# Editing a minibinder against pyridoxamine 5'-phosphate oxidase

The target is pyridoxamine 5'-phosphate oxidase from Flavobacteriaceae.

Target sequence: MLNDLFTETWKELECGAREENHPFNICSLATFETPTQIKQRFVNLRKVTKKKSLLFYTDIRSSKIEHLRANPAASVVFYNHLLHLQLFLRGKIKLHTDDELWEDHRLKVDGRSINDYNTKYPPGKKIKNPLEVKRTNDLNFAVLELVPDGIEYLKLRAEPNRLRALFEKKDEEWEKTFLIP

Starting binder: FSNFDNFDDTEDGEEFNRYVSRVFAYGSEEQIAAFFEMMQEAAAAGDRELALQRARQFARDNGLDDQ

In silico complex, binder last:
């Protein structure tokens, strides 16, 4: 049973990265603004790697990048309303800004999405007229790679009780345990 | 589409993220689940303004909209 839940977890995450309109297309990402203050925002899941890491895209100038440079600890929460499944993944985020992984993903951003990352000034700068957005040849693109070391699985409407499990990575192996719901 | 990835740090995004943060800090599991479903619908529509409007109303309806 625990191995089935672990398989379901990764299958659903992979579907969330690949399929349009999957509930796991978005998640809430938590970062440390300060040692005692957390900020959360929704982000789009872009890829699940073969090494079981999660990729997200962002503007390199965003505040979440500053948070992660200071403290790479992060977590994400996913919810699938069709399965009543919540996944909470914790770990550390690696920043990719100029390496091979970054370059491979930069090429996928071209076309429709490139205009999210080529503005002269960072997102959030006040402007009077939306047609005043200036763009440059610079691409302010970054890839966030969450490398999870813990996953909490919660199925809210499992019979006879809610189903809760913990997956923890120790020495490159995943330990699996049921938890009290 | 990638509507949420660069919403951070905008004036609307700061308001939206305040509601997100309060839902996860103070919401019940059921409130969090309902909030996610609502946001997934807005994301599927590609509509950040809808996401903000729904988040604002959700926070008000559930007593999560101040502070």
């Amino acid at each position: 049973m625990l191995n089935d839940l672990f398989t379901e977890t990764w299958k659903e995450l992979e579907c969330g990265a690949r399929e349009e309109n999957h509930p796991f297309n978005i998640c809430s990402l938590a970062t440390f603004e300060t040692p005692t203050q957390i900020k959360q925002r929704f982000v789009n899941l872009r890829k699940v790697t073969k090494k079981k890491s999660l990729l997200f895209y962002t503007d390199i100038r965003s505040s979440k990048i500053e948070h992660l440079r200071a403290n790479p600890a992060a977590s994400v929460v996913f919810y699938n309303h069709l399965l009543h499944l919540q996944l909470f993944l914790r770990g550390k985020i690696k920043l990719h800004t100029d390496d091979e992984l970054w370059e491979d993903h930069r090429l996928k951003v071209d076309g429709r999405s490139i205009n999210d990352y080529n503005t002269k000034y960072p997102p959030g700068k006040k402007i009077k007229n939306p047609l005043e957005v200036k763009r440059t040849n610079d691409l302010n693109f970054a890839v966030l790679e969450l490398v999870p070391d813990g996953i909490e699985y919660l199925k809210l409407r499992a019979e006879p009780n809610r189903l809760r499990a913990l997956f923890e990575k120790k020495d490159e192996e995943w330990e699996k345990t049921f938890l009290i719901p | 589409f990638s509507n949420f990835d660069n919403f951070d740090d905008t004036e609307d995004g700061e308001e939206f993220n305040r509601y997100v943060s309060r839902v996860f800090a103070y919401g019940s599991e059921e409130q969090i689940a309902a909030f996610f479903e609502m946001m997934q619908e807005a994301a599927a529509a590609g509509d950040r303004e809808l996401a903000l409007q729904r988040a604002r109303q959700f926070a008000r309806d559930n007593g999560l909209d101040d502070q």

Every structure and binding effect described here is computed, not measured.

## Trial 1: F16L/N17D/F35W

As far as binding the target goes, F16L/N17D/F35W is predicted to be detrimental. F16 in the binder's second helix and F35 in its third both rest on target F42. The smaller L16 hardly reaches that ring, while W35 keeps the contact and D17 still lies against target R41. Thinner cover over F42 may explain the loss, and the starting design remains the running best.

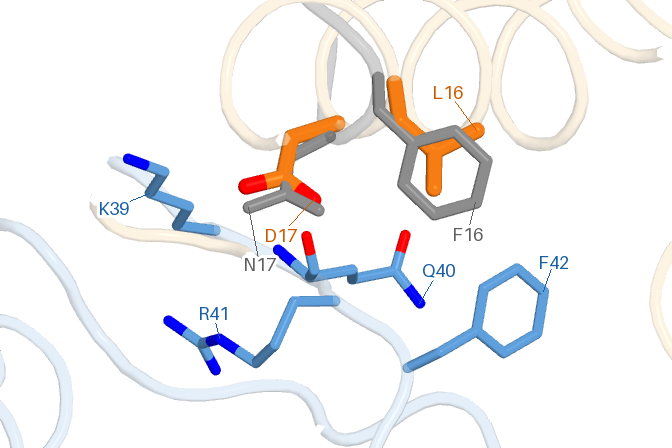
Binder edits N17D and F16L beside target R41 and F42, with old side chains gray, new ones orange and target residues blue. The close-ups each come from a single predicted structure, whose polar contacts are dashed; a bond that most other predictions lack is treated as absent in the text.

## Trial 2: F36I/Q40Y

Put simply, F36I/Q40Y is expected to make the binder stick far less tightly. In the third helix, binder F36 spans target F42, V77, F78 and Y79, while binder Q40 hydrogen-bonds to target H81 and the backbone of P23 and Y79. The variant cannot be placed reliably. Isoleucine may underfill the hydrophobic patch, or tyrosine may crowd the polar site.

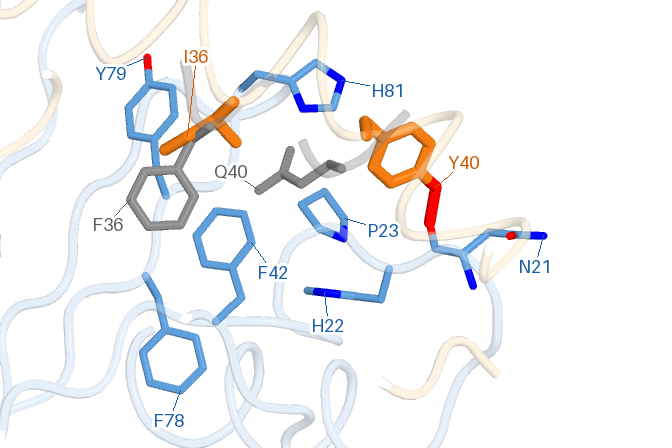
Binder edits Q40Y and F36I near target P23, F42, Y79 and H81.

## Trial 3: F1L/E29M

F1L/E29M yields a binder predicted to be about equivalent to the running best, and is not kept. The binder's first residue has little contact in either form. In the third helix, M29 gives up glutamate's salt bridges to target R162 and R164 and settles against target L156. The nonpolar contact may offset the lost charge pairs.

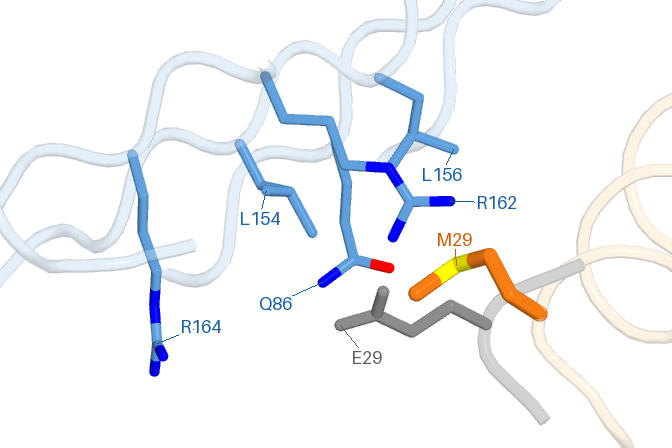
Binder edit E29M among target L156, R162 and R164.

## Trial 4: S2D/V20S/E29M/M38L

For binding to the target, S2D/V20S/E29M/M38L is predicted to be beneficial, and all four edits enter the running best. M29 again trades salt bridges for target L156. D2 only grazes target N44, position 38 makes no lasting contact, and S20 loses valine's hold on target Q40 and F42. These contacts do not explain the gain.

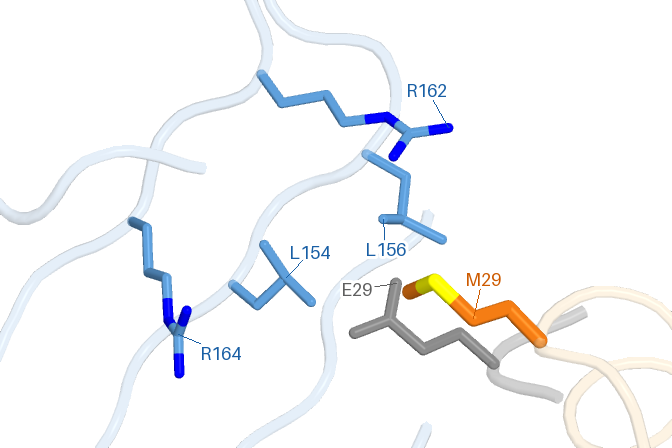
Binder edit E29M with target L154, L156, R162 and R164.

## Trial 5: E11A/F16D/F24L/E37A

What E11A/F16D/F24L/E37A does to predicted binding is reduce it sharply. Binder D16 and L24, both in the second helix, lose the contacts their phenylalanines made with target F42, although L24 still meets target S28 and gains Q40. A37 largely leaves target H81, and position 11 stays peripheral. Stripping two rings from F42, one in exchange for a charge, is the likeliest cause.

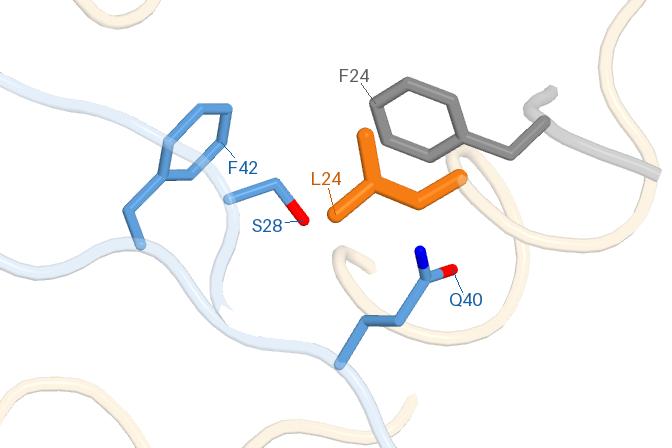
Binder edit F24L beside target S28, Q40 and F42.

## Trial 6: D9T/F24Y/Q40M

The D9T/F24Y/Q40M variant is compared with the running best, and its predicted binding is judged much worse. Binder M40 still sits on target P23 and I26 but makes none of glutamine's hydrogen bonds. T9, in the first helix, loses aspartate's bonds to target S63. Y24 reaches target Q40 and V77 but leaves F42. The cost could lie in the polar losses, the displaced ring or both.

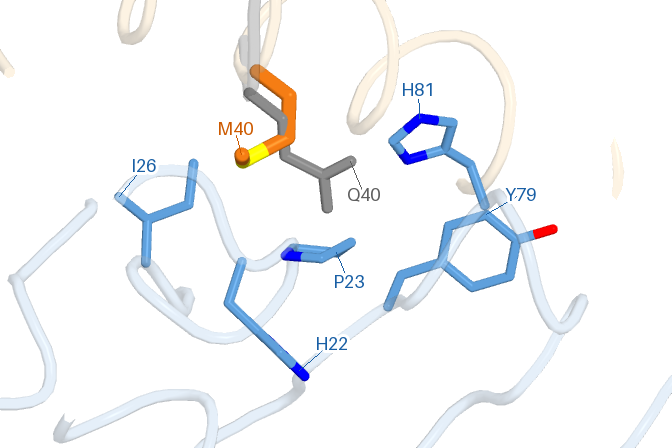
Binder edit Q40M near target P23, I26, Y79 and H81.

## Trial 7: S20V/Q40H

As far as binding the target goes, S20V/Q40H is computed to be beneficial, and it becomes the running best. The restored binder V20 again covers target Q40 and F42, and nearby binder N17 and S21 regain their contacts with target R41 and Q40. Binder H40 drops the bonds to target Y79 and H81 but keeps the one to the P23 backbone, while resting on P23 and I26. Histidine seems to suit a site needing both packing and a donor, though valine could account for the gain.

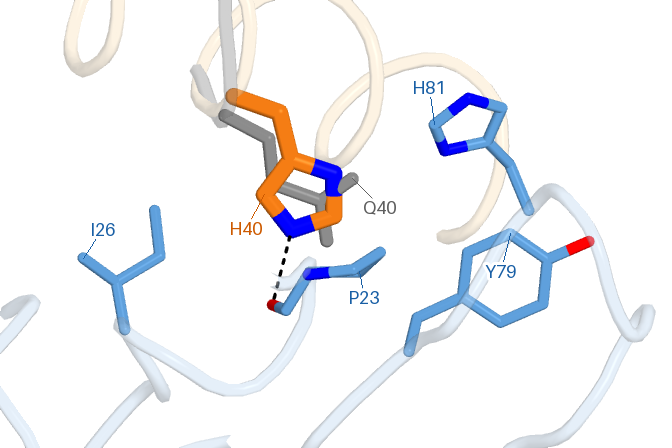
Binder edit Q40H with target P23, I26, Y79 and H81.

## Trial 8: F4Q/D8R/H40R

Put simply, F4Q/D8R/H40R is predicted to loosen the binder greatly. In the first helix, binder F4 lies on target I26 and F42, and D8 forms salt bridges with target R41 and K64. No dependable pose emerges for the variant. Glutamine removes a hydrophobic anchor, R8 would face like charges, and R40 may be too long for the site beside target P23.

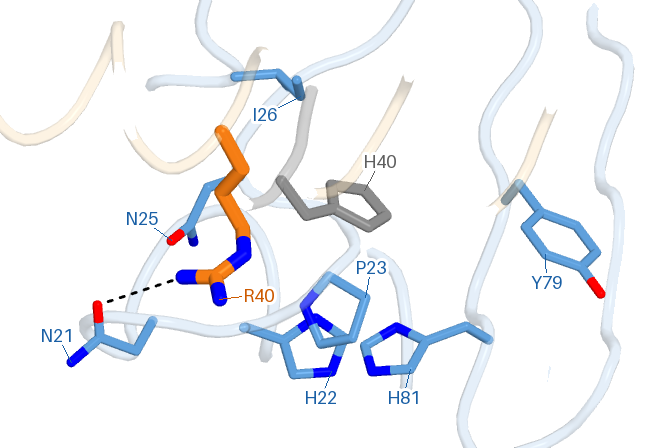
Binder edit H40R near target P23, I26 and Y79.

## Trial 9: N6D/F35L/E37R

N6D/F35L/E37R, applied to this binder, yields a looser complex in the prediction. Binder N6 hydrogen-bonds to the backbone of target D59, whereas D6 has no steady partner and puts a negative charge near that acidic residue. L35 and R37 keep their contacts with target F42 and H81, respectively. Repulsion at position 6 or the smaller side chain at 35 may be responsible.

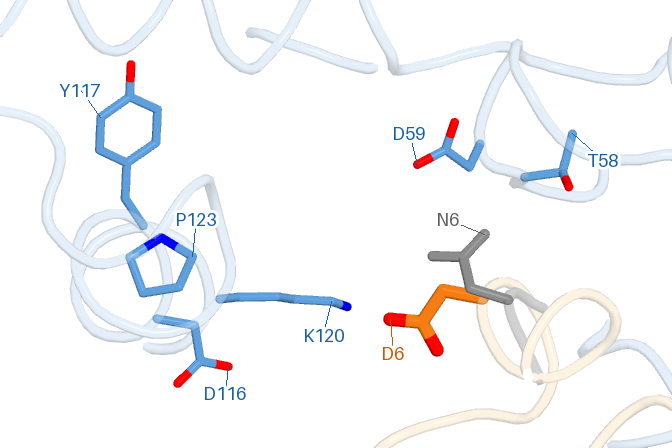
Binder edit N6D near target T58, D59 and D116.

## Trial 10: N3W/F16W/A43V

For binding to the target, N3W/F16W/A43V is expected to be very harmful. Binder W3 merely brushes target N44, and W16 stays on target F42. V43, in the third helix, touches target I26 less than alanine does. Binder F4 and D5 lose hydrogen bonds to target N44, although D2 gains a salt bridge to target R46. The added bulk may shift how the binder sits.

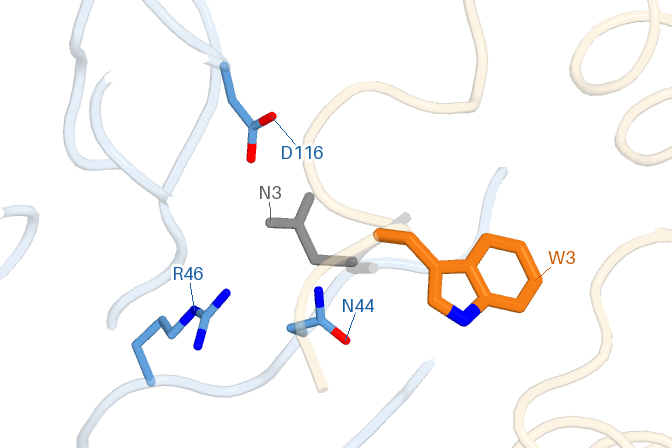
Binder edit N3W beside target N44, R46 and D116.

## Trial 11: D5Q/V20Y/S21K

What D5Q/V20Y/S21K does to modelled binding is weaken it severely. Binder D5 pairs with target R46 and hydrogen-bonds to the N44 backbone, V20 fits against target Q40 and F42, and S21 bonds to the backbone of target Q40. The variant's placement is uncertain. Q5 removes a complementary charge, while Y20 and K21 may hold the second helix off the target's strand.

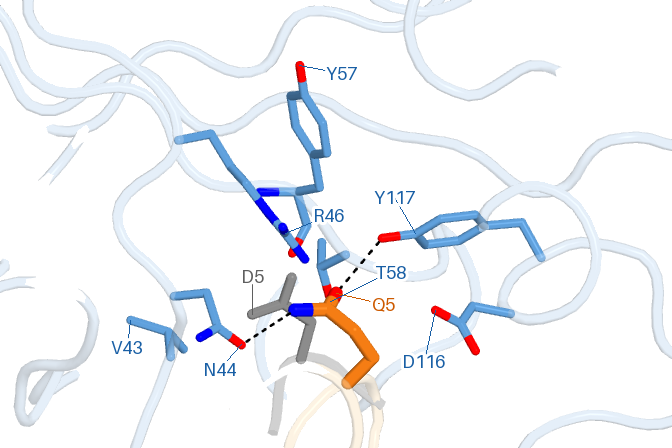
Binder edit D5Q among target N44, R46 and Y57.

## Trial 12: N6F/D9S/E37Q

Set against the running best, N6F/D9S/E37Q is predicted to bind better, and it takes over that role. Yet binder F6 and S9 lose the hydrogen bonds to target D59 and S63, and Q37 scarcely meets target H81. The new contacts arise elsewhere: binder D2 takes over the salt bridge to target R46, and D5 moves from target N44 and Y57 to bond with T58. This rearrangement may supply the gain, as may the reduced negative charge.

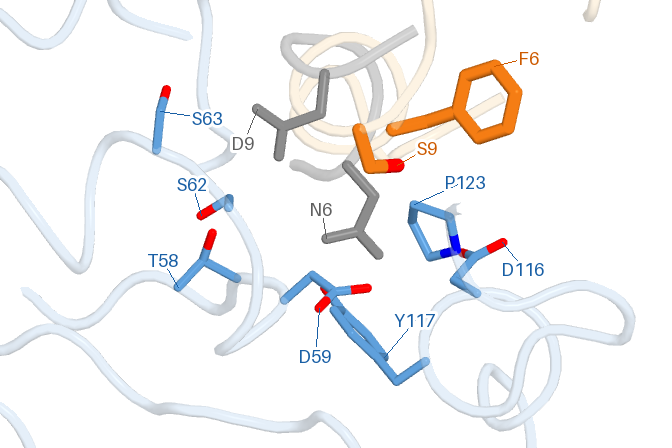
Binder edits D9S and N6F near target D59, S62 and S63.

## Trial 13: F24G/F35Y

As far as binding the target goes, F24G/F35Y is modelled as detrimental. Binder F24 covers target S28, Q40, F42 and V77, and glycine retains only a faint touch on Q40. Y35 stays on target F42. The emptied space, together with glycine's poor helix propensity, probably accounts for the decline.

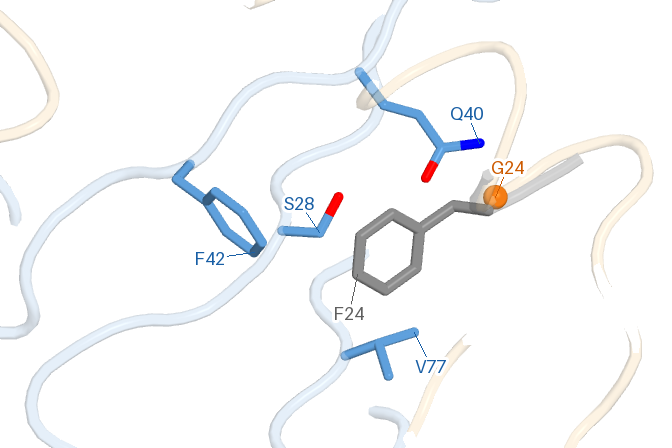
Binder edit F24G with target S28, Q40, F42 and V77.

## Trial 14: V20G/A33L/F36L/M39G

Put simply, V20G/A33L/F36L/M39G should, by computation, make the binder stick much less tightly. Binder V20, F36 and M39 all press on target F42, and A33 lies against target Y79. The variant has no trustworthy pose. Shrinking three side chains probably hollows out the interface, while L33 may crowd Y79.

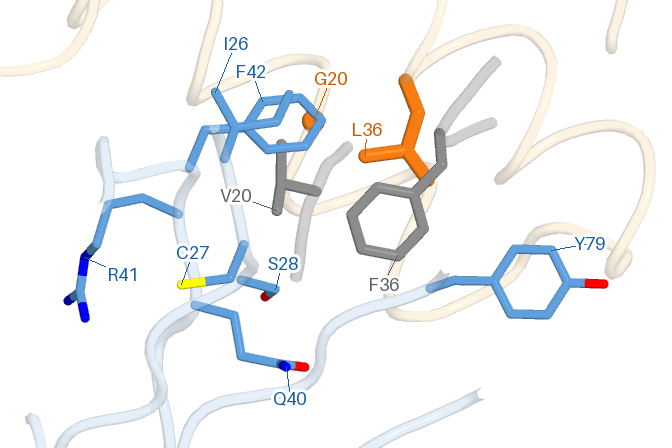
Binder edits F36L and V20G around target I26, Q40, F42 and Y79.

## Trial 15: D2Q/F24Y/Q37E/M39L

D2Q/F24Y/Q37E/M39L yields a far looser binder in the prediction. Binder Q2 bonds to target N44 but loses the salt bridge to R46, which returns to binder D5 as that residue leaves target T58. Y24 again comes off target F42, while L39 stays on it and E37 regains target H81. Both variants with Y24 fare badly, which suggests, without proving, that its hydroxyl fits poorly.

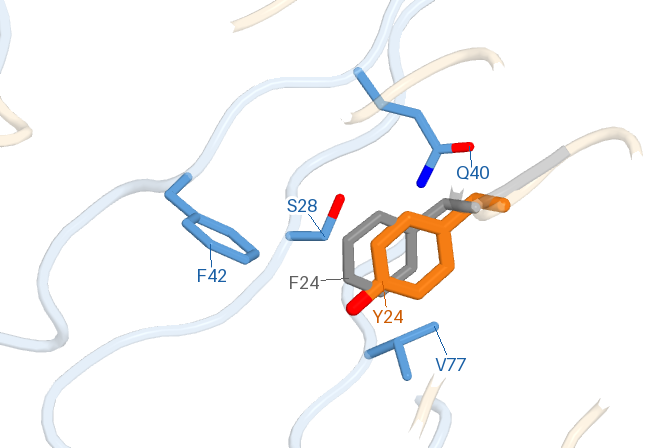
Binder edit F24Y beside target S28, Q40, F42 and V77.

## The final design

The overall best comes from trial 12. It carries S2D/N6F/D9S/E29M/E37Q/M38L/Q40H, has a confidently modelled interface and is predicted to bind far better than the start.

Final binder: FDNFDFFDSTEDGEEFNRYVSRVFAYGSMEQIAAFFQLMHEAAAAGDRELALQRARQFARDNGLDDQ

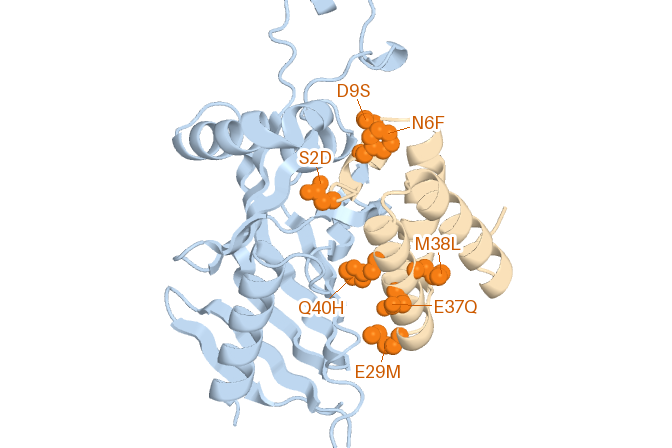
The final complex, with the target pale blue, the binder pale orange and side chains that differ from the start as orange spheres.

## What this target wants

The predictions favor a hydrophobic cluster around target F42, extending to I26, V77 and Y79. The binder supplies it with phenylalanines at 4, 16, 24, 35 and 36, plus V20 and M39. Close approaches appear to suit small side chains, such as binder S21, A33 and A43. At binder position 40, the favored residues, histidine and glutamine, both pack on target P23 and bond to its backbone.

Acidic residues at binder positions 2, 5 and 8 complement target R46 and K64. Other polar contacts look expendable, including the original ones at binder positions 6, 9 and 29.

The predictions argue against shrinking the cluster or making it polar, adding bulk at the close approaches, and removing or reversing those acidic charges. Since every trial combines edits, each single-position preference remains an inference.